# Tuning a minibinder against a gluconate 2-dehydrogenase subunit

The starting design is a 93-residue minibinder that lays its third and fourth helices against a gluconate 2-dehydrogenase subunit 3 family protein from Pseudomonadota.

Target sequence: MSLNDAQTLTLSLLADQVVPPSEAHGVPGAGDPAIVAAIIGDAGPRLPRLARALAQLDELAITAHGVPFAELAADQREPVALAFRETHTASAGLVETLTTQCYYRDDRVMVSLGLEARAPHPSGYEVEQGDWSLLDPVRNRSALYRKA

Starting binder: MSEELEEVVRTRSDEEVKEVFIERLLEGRVSPEVRERLRRKLRLVFELILEHIGARFRALGRRPPREERWFLPYAAAEGVLEKILEQIRRRRR

In silico complex, binder last:
């Protein structure tokens, strides 16, 4: 089972309500296609529940404005997303949890937080590990890189 | 979120919740040899996540309930930890 194109667009727009793009840091919002694909993949057996959540969101949009969520103007989406959170708390929680997990796992987001998202080839080489460069190097150096 | 973690959020101070959450994130995922190093890393990561998510709630004008204030940071920290562990495994190959 997978989401169709309309459902994927709705999820993308809802995910951007959860974590909007950050112009200051040059990172996408959670509606980015790679992040949305990760959300769908991580849903796994919960994918029917995710699809139900998107249908509930659409029902709210239709009730409030006569069109599904993806057809709302940008300034209309925020109030409907808030109403969704208030009215369908469990469904909104599912979306928010998946969205948040996948967003903060994304390489671009980790770089913007000061966490390097590198995967150097570890066999045969001693290289500075990128994820350790964001910590206090004196107090937390890895054994493979440690020169002291 | 387990009932145990919900009880911790409801009854403990912010600092206690953070430490309990960090230990739960490490449980069953991290060998004893690197656990203290990753614990220290997760404390820094958790502080960054809490600031980032807190700023978002403030920009939206929201005052979420205490449970919601902790569930999203936990999910975020889990995502970061999964990526860090993947990177460590790839470096060991």
């Amino acid at each position: 089972m997978s989401l169709n194109d309309a459902q994927t667009l709705t999820l993308s727009l809802l995910a951007d309500q959860v974590v909007p793009p950050s112009e200051a840091h040059g990172v996408p919002g959670a509606g980015d296609p790679a992040i949305v694909a990760a959300i769908i993949g991580d849903a796994g057996p919960r994918l029917p529940r995710l699809a139900r959540a998107l249908a509930q969101l659409d029902e709210l949009a239709i009730t409030a404005h006569g069109v599904p969520f993806a057809e709302l103007a940008a300034d209309q989406r925020e109030p409907v997303a808030l109403a969704f959170r208030e009215t369908h708390t469990a469904s909104a929680g599912l979306v928010e949890t998946l969205t948040t997990q996948c967003y903060y796992r994304d390489d671009r987001v980790m770089v913007s937080l000061g966490l390097e998202a590198r995967a150097p080839h570890p066999s045969g080489y001693e290289v500075e590990q990128g994820d350790w460069s964001l910590l206090d190097p004196v107090r937390n150096r890895s054994a493979l890189y440690r020169k002291a | 979120m387990s009932e145990e973690l919900e009880e911790v959020v409801r009854t403990r101070s912010d600092e206690e919740v953070k430490e309990v959450f960090i230990e739960r994130l490490l449980e069953g995922r991290v060998s004893p040899e690197v656990r203290e190093r990753l614990r220290r890393k997760l404390r820094l990561v958790f502080e960054l996540i809490l600031e980032h998510i807190g700023a978002r709630f403030r920009a939206l004008g929201r005052r979420p309930p205490r449970e919601e204030r902790w569930f999203l940071p936990y999910a975020a920290a889990e995502g970061v930890l999964e990526k860090i562990l993947e990177q460590i495994r790839r470096r060991r190959r």

Binder residues Ile49, His52 and Ile53 on helix 3, with Ala76 and Val80 on helix 4, surround target Tyr104. Every structure and outcome here comes from computation rather than experiment. Each trial mutates the template, the best binder so far, and is compared with it.

## Trial 1

Is a variant with lysine in place of Arg37, glutamine in place of Arg40, phenylalanine in place of Leu48 and isoleucine in place of Leu60 expected to keep, gain or lose binding?

Result: Expected to lose binding. These helix 3 residues make little target contact in the template. The variant cannot be placed reliably, so the cause is unclear.

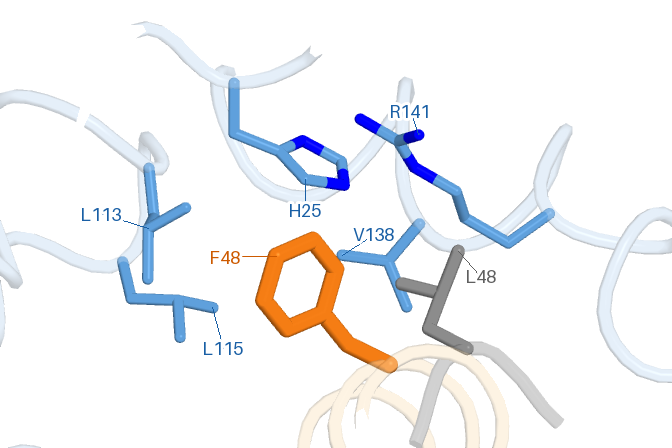
Phenylalanine (orange) in place of Leu48 (gray), with target residues including Leu113 and Leu115 in blue. Only one of the repeated predictions is pictured each time, with dashes for its possible hydrogen bonds; the discussion ignores those that don't recur across predictions.

## Trial 2

Does tyrosine in place of Val34 raise, lower or preserve predicted binding?

Result: It raises it. Valine, on helix 3, has no steady partner, whereas tyrosine rests against target Pro120 and Pro122, plausibly because aromatic rings stack well on prolines. The binder shifts, bringing its Arg91 against target Ala119. Tyr34 joins the template.

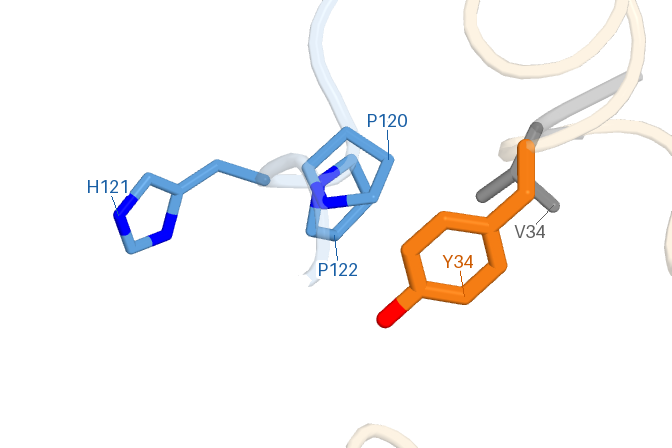
Tyrosine in place of Val34, old binder overlaid on the new pose, with target Pro120, His121 and Pro122.

## Trial 3

Would phenylalanine in place of Ile53 make a stronger or weaker binder?

Result: Weaker, by prediction. Both side chains meet target Tyr104, but the binder now sits differently, suggesting that the larger ring fits the original arrangement poorly.

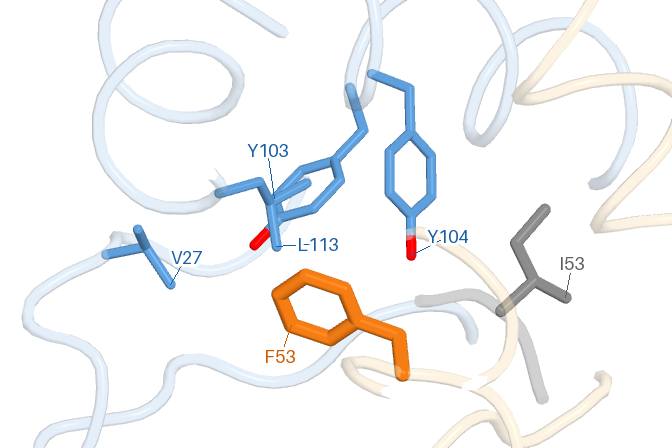
Phenylalanine in place of Ile53, with target Tyr103, Tyr104 and Leu113.

## Trial 4

What is valine in place of Leu72 likely to do to predicted binding?

Result: Likely diminish it. Leucine on helix 4 leans on target Glu96, while valine only grazes target Thr100, probably for lack of reach.

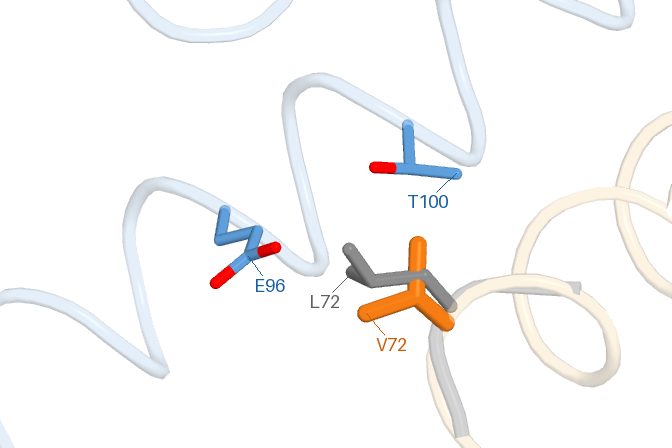
Valine in place of Leu72, with target Glu96 and Thr100.

## Trial 5

With tyrosine in place of Lys41, is the design expected to keep, gain or lose binding?

Result: A large gain is expected. Lysine on helix 3 only brushes target Glu116 and Leu135. Tyrosine lies against that glutamate and hydrogen-bonds to its backbone, which may anchor the target loop. As the pose adjusts, binder Leu44 and Leu72 gain contact with target Leu115 and Thr100, respectively. Tyr41 is carried forward.

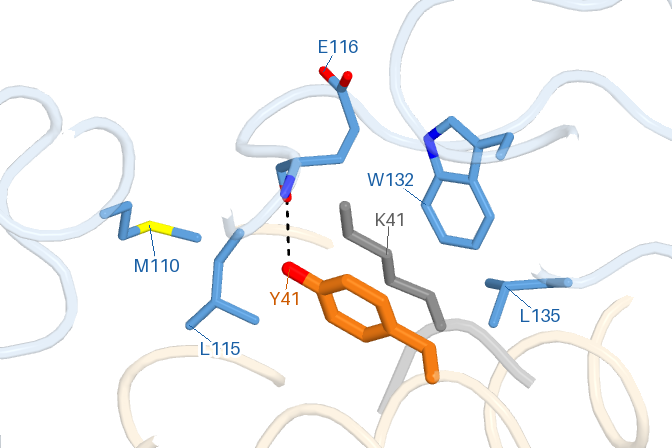
Tyrosine in place of Lys41, with target Leu115, Glu116 and Leu135.

## Trial 6

Does serine in place of Ile53 raise, lower or preserve predicted binding?

Result: It lowers it sharply. Small, polar serine scarcely reaches target Tyr104, which isoleucine covers. Together with trial 3, this suggests a site suited to a medium-sized hydrophobic side chain.

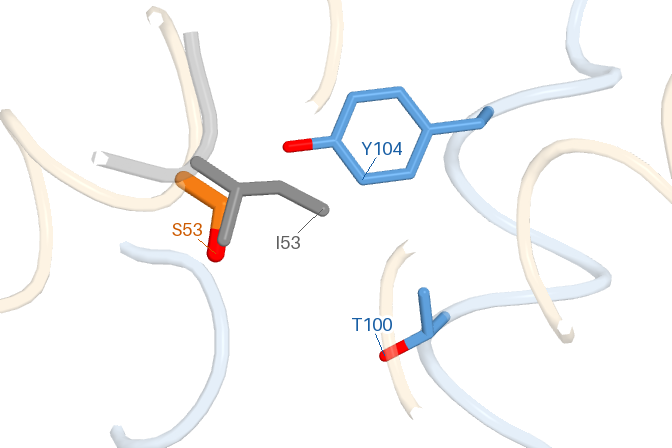
Serine in place of Ile53, with target Thr100 and Tyr104.

## Trial 7

With phenylalanine in place of Leu60, would you call the binder stronger or weaker?

Result: Predicted to be weaker. Leucine touches target Pro20; the ring instead meets a broader target patch including Val18, Ala81, Arg85 and Glu96. The binder moves, and its Arg56 leaves target Val19. The rearrangement may cost more than the added contacts return.

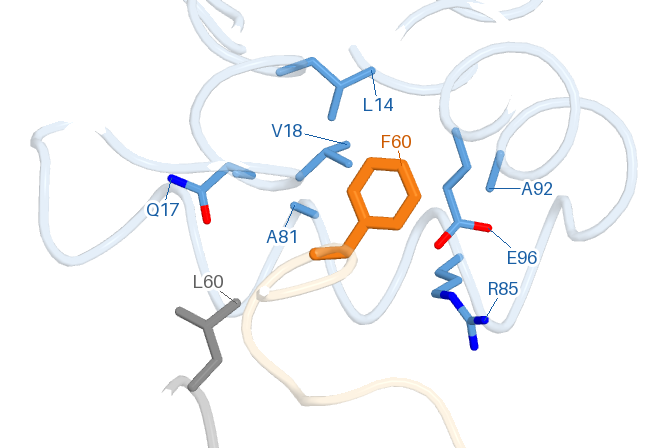
Phenylalanine in place of Leu60, binders overlaid, with target Val18, Ala81, Arg85 and Glu96.

## Trial 8

What is asparagine in place of Gly79 likely to do to predicted binding?

Result: Likely diminish it greatly. This helix 4 glycine lies just within reach of target Gln101 and Arg105, so there may be no room for asparagine. The variant yields no dependable pose to confirm that.

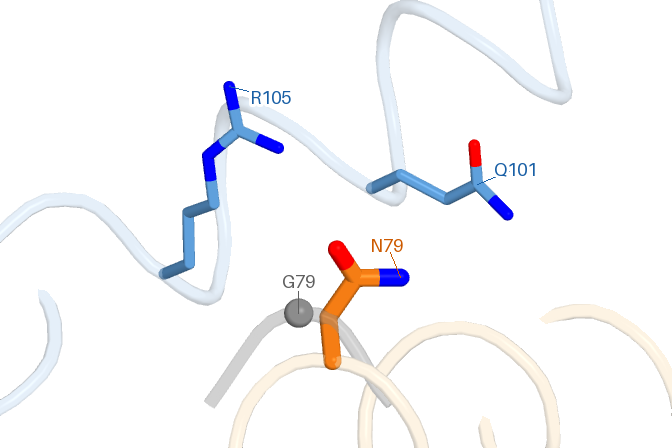
Asparagine in place of Gly79, with target Gln101 and Arg105.

## Trial 9

Should a variant with valine in place of Leu38 keep, gain or lose binding?

Result: A large loss is predicted. Neither residue steadily touches the target, yet the binder shifts, parting its Tyr34 from target Pro120 and its Gln87 from target Ala119. Direct contacts do not explain this; valine may support helix 3 less well.

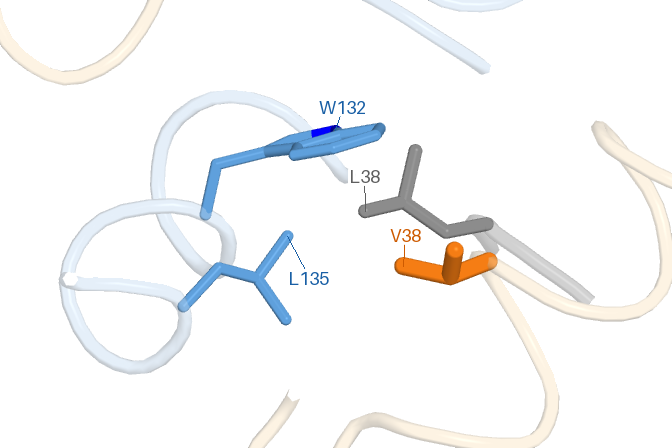
Valine in place of Leu38, binders overlaid, with target Trp132 and Leu135.

## Trial 10

Does isoleucine in place of His52 raise, lower or preserve computed binding?

Result: It lowers it greatly. Histidine nestles against target Tyr104 and Leu113 and hydrogen-bonds to the tyrosine. Isoleucine keeps only the leucine contact, and in the shifted pose binder Tyr41 also loses its hydrogen bond. A polar ring seems to supply what hydrophobic bulk alone cannot.

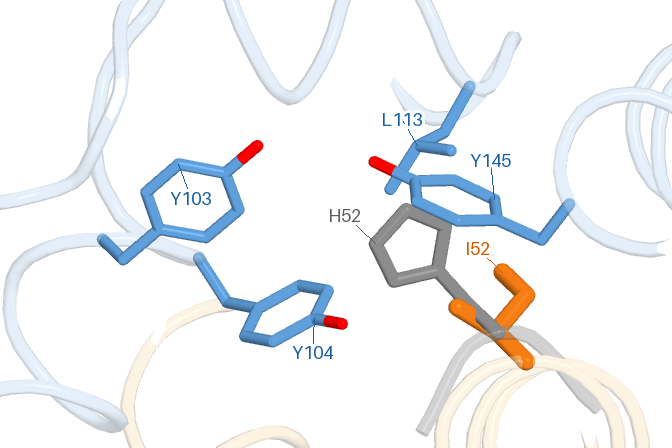
Isoleucine in place of His52, with target Tyr103, Tyr104 and Leu113.

## Trial 11

Would leucine in place of Val80 give a stronger or weaker binder?

Result: Much weaker, as modelled. In this template valine touches target Met110; leucine adds target Tyr104, Arg105 and Leu115. However, binder Arg37 and Tyr41 lose their hydrogen bonds to the target backbone, so the extra bulk may push the binder out of position.

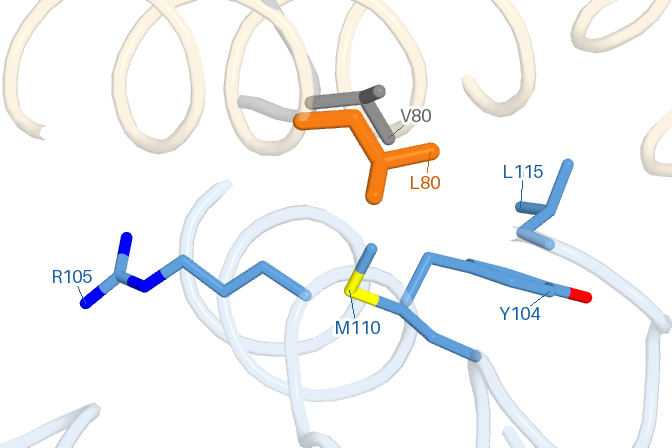
Leucine in place of Val80, with target Tyr104, Arg105, Met110 and Leu115.

## Trial 12

What is tyrosine in place of Leu60 likely to do to predicted binding?

Result: Likely diminish it. Like phenylalanine, tyrosine trades target Pro20 for a wider patch and displaces the binder. An added hydrogen bond to target Glu96 apparently fails to compensate.

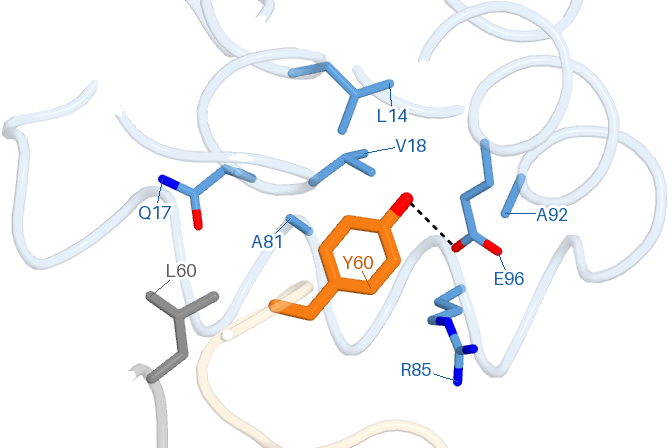
Tyrosine in place of Leu60, binders overlaid, with target Gln17, Val18, Arg85 and Glu96.

## Trial 13

Is a variant with valine in place of both Leu48 and Ile53, leucine in place of Val80 and phenylalanine in place of Arg91 expected to keep, gain or lose binding?

Result: A large loss is expected. Both valines retain the old partners. Arg91, in a binder loop, hydrogen-bonds to the backbone of target Ala119 and Pro120, whereas phenylalanine finds no lasting contact. That may contribute, but Leu80 is already harmful alone, so the blame cannot be divided.

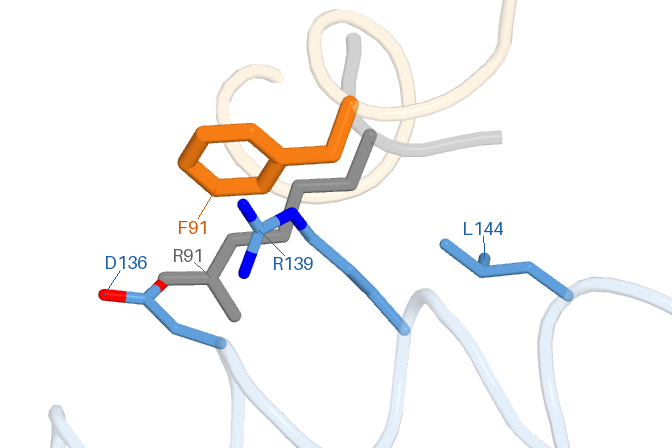
Phenylalanine in place of Arg91, binders overlaid, with target Asp136, Arg139 and Leu144.

## Trial 14

Do proline in place of Arg37, valine in place of Arg56, isoleucine in place of Ala75 and arginine in place of Glu82 together raise, lower or preserve predicted binding?

Result: They raise it. On helix 3, proline exchanges a hydrogen bond to the backbone of target His121 for contact with target Pro120 and Pro122. Valine stays against target Val19 but gives up a hydrogen bond to target Tyr104.

On helix 4, isoleucine settles against target Thr97, Thr100 and Gln101, a surface alanine hardly reaches. Arginine replaces an unengaged glutamate and forms a salt bridge with target Asp42, though close to the like-charged target Arg105. No mutation can be credited alone, and all four enter the template.

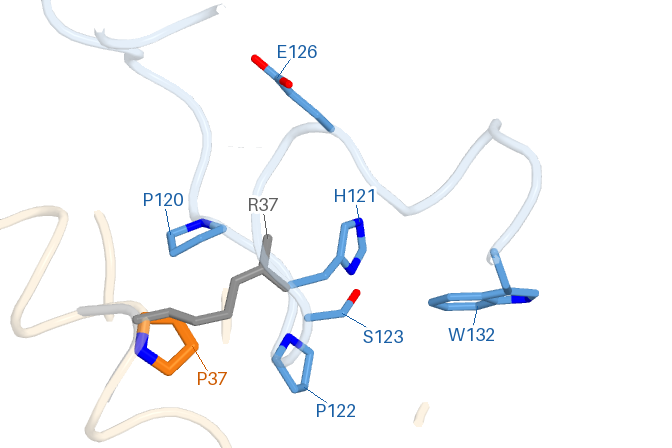
Proline in place of Arg37, with target Pro120, His121 and Pro122.

## Trial 15

Would tryptophan in place of Tyr41, with isoleucine in place of each of Val45, Leu60 and Leu72, make a stronger or weaker binder?

Result: Predicted to be much weaker. Tryptophan bonds to the target backbone at Arg118 instead of Glu116, and binder Pro37 leaves the target prolines. Binder Ile45 and Ile60 keep the old partners, but Ile72 only skims target Thr100. A changed grip on the loop is a possible cause, though it is not isolated.

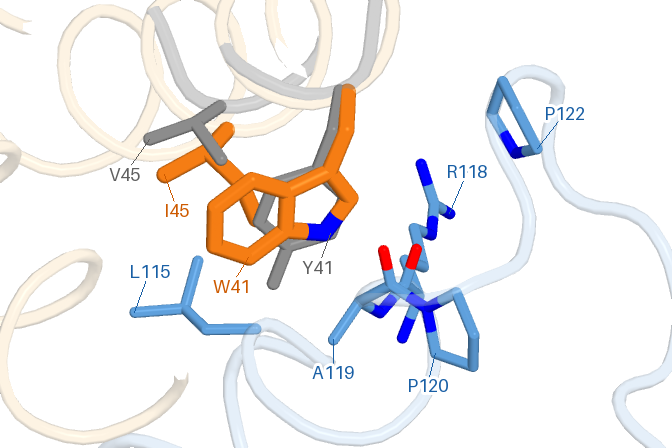
Tryptophan in place of Tyr41 and isoleucine in place of Val45, binders overlaid, with target Leu115, Arg118 and Ala119.

## Trial 16

What are methionine in place of Ile53, aspartate in place of Arg62, histidine in place of Leu72 and leucine in place of Arg91 likely to do to predicted binding?

Result: Likely diminish it greatly. Methionine still meets target Tyr104, while histidine keeps target Glu96 but loses target Thr100. Replacing the binder's loop arginines removes a salt bridge to target Glu96 and hydrogen bonds to target Ala119 and Pro120. The pose also shifts, and any of these changes may contribute.

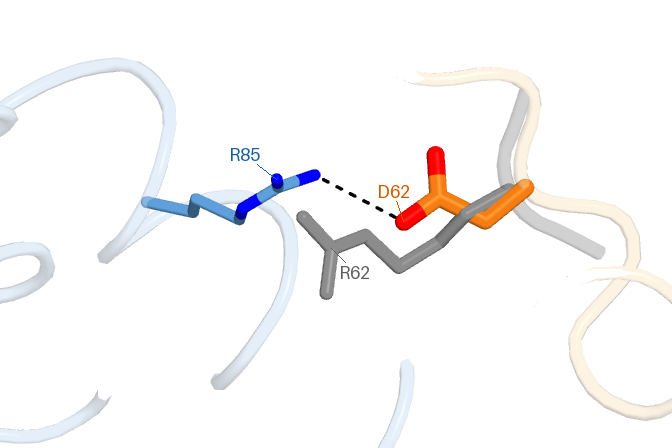
Aspartate in place of Arg62, binders overlaid, with target Arg85.

## What the target wants

The best design comes from trial 14 and is predicted to bind far better than the start. It carries the new residues Tyr34, Pro37, Tyr41, Val56, Ile75 and Arg82.

Final binder: MSEELEEVVRTRSDEEVKEVFIERLLEGRVSPEYREPLRRYLRLVFELILEHIGAVFRALGRRPPREERWFLPYIAAEGVLRKILEQIRRRRR

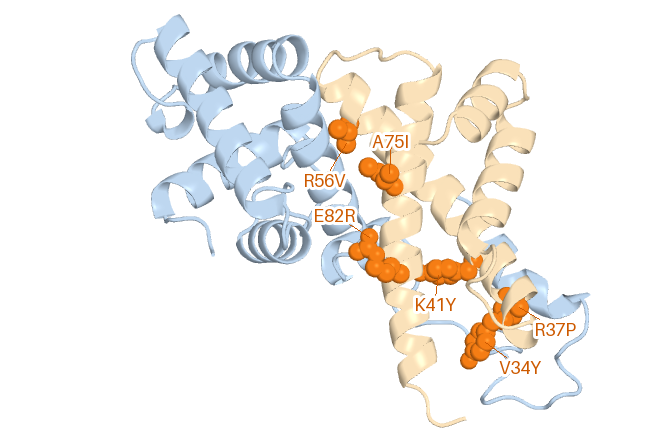
The final complex, target pale blue and binder pale orange, with side chains that differ from the start as orange spheres.

The predictions favor a close fit around target Tyr104, with a hydrogen-bonding ring at binder position 52 and isoleucine at 53. Along the target loop from Leu115 to Pro122, they favor binder tyrosines at 34 and especially 41, with Arg91 retained to bond to the backbone. Leucine is preferred at binder positions 38, 60 and 72, while Pro37, Val56, Ile75 and Arg82 are supported only as a set.

They disfavor aromatic rings at binder positions 53 and 60, serine at 53, and added bulk at 79 or 80. Touching more of this target does not appear to help when it costs the binder its established contacts.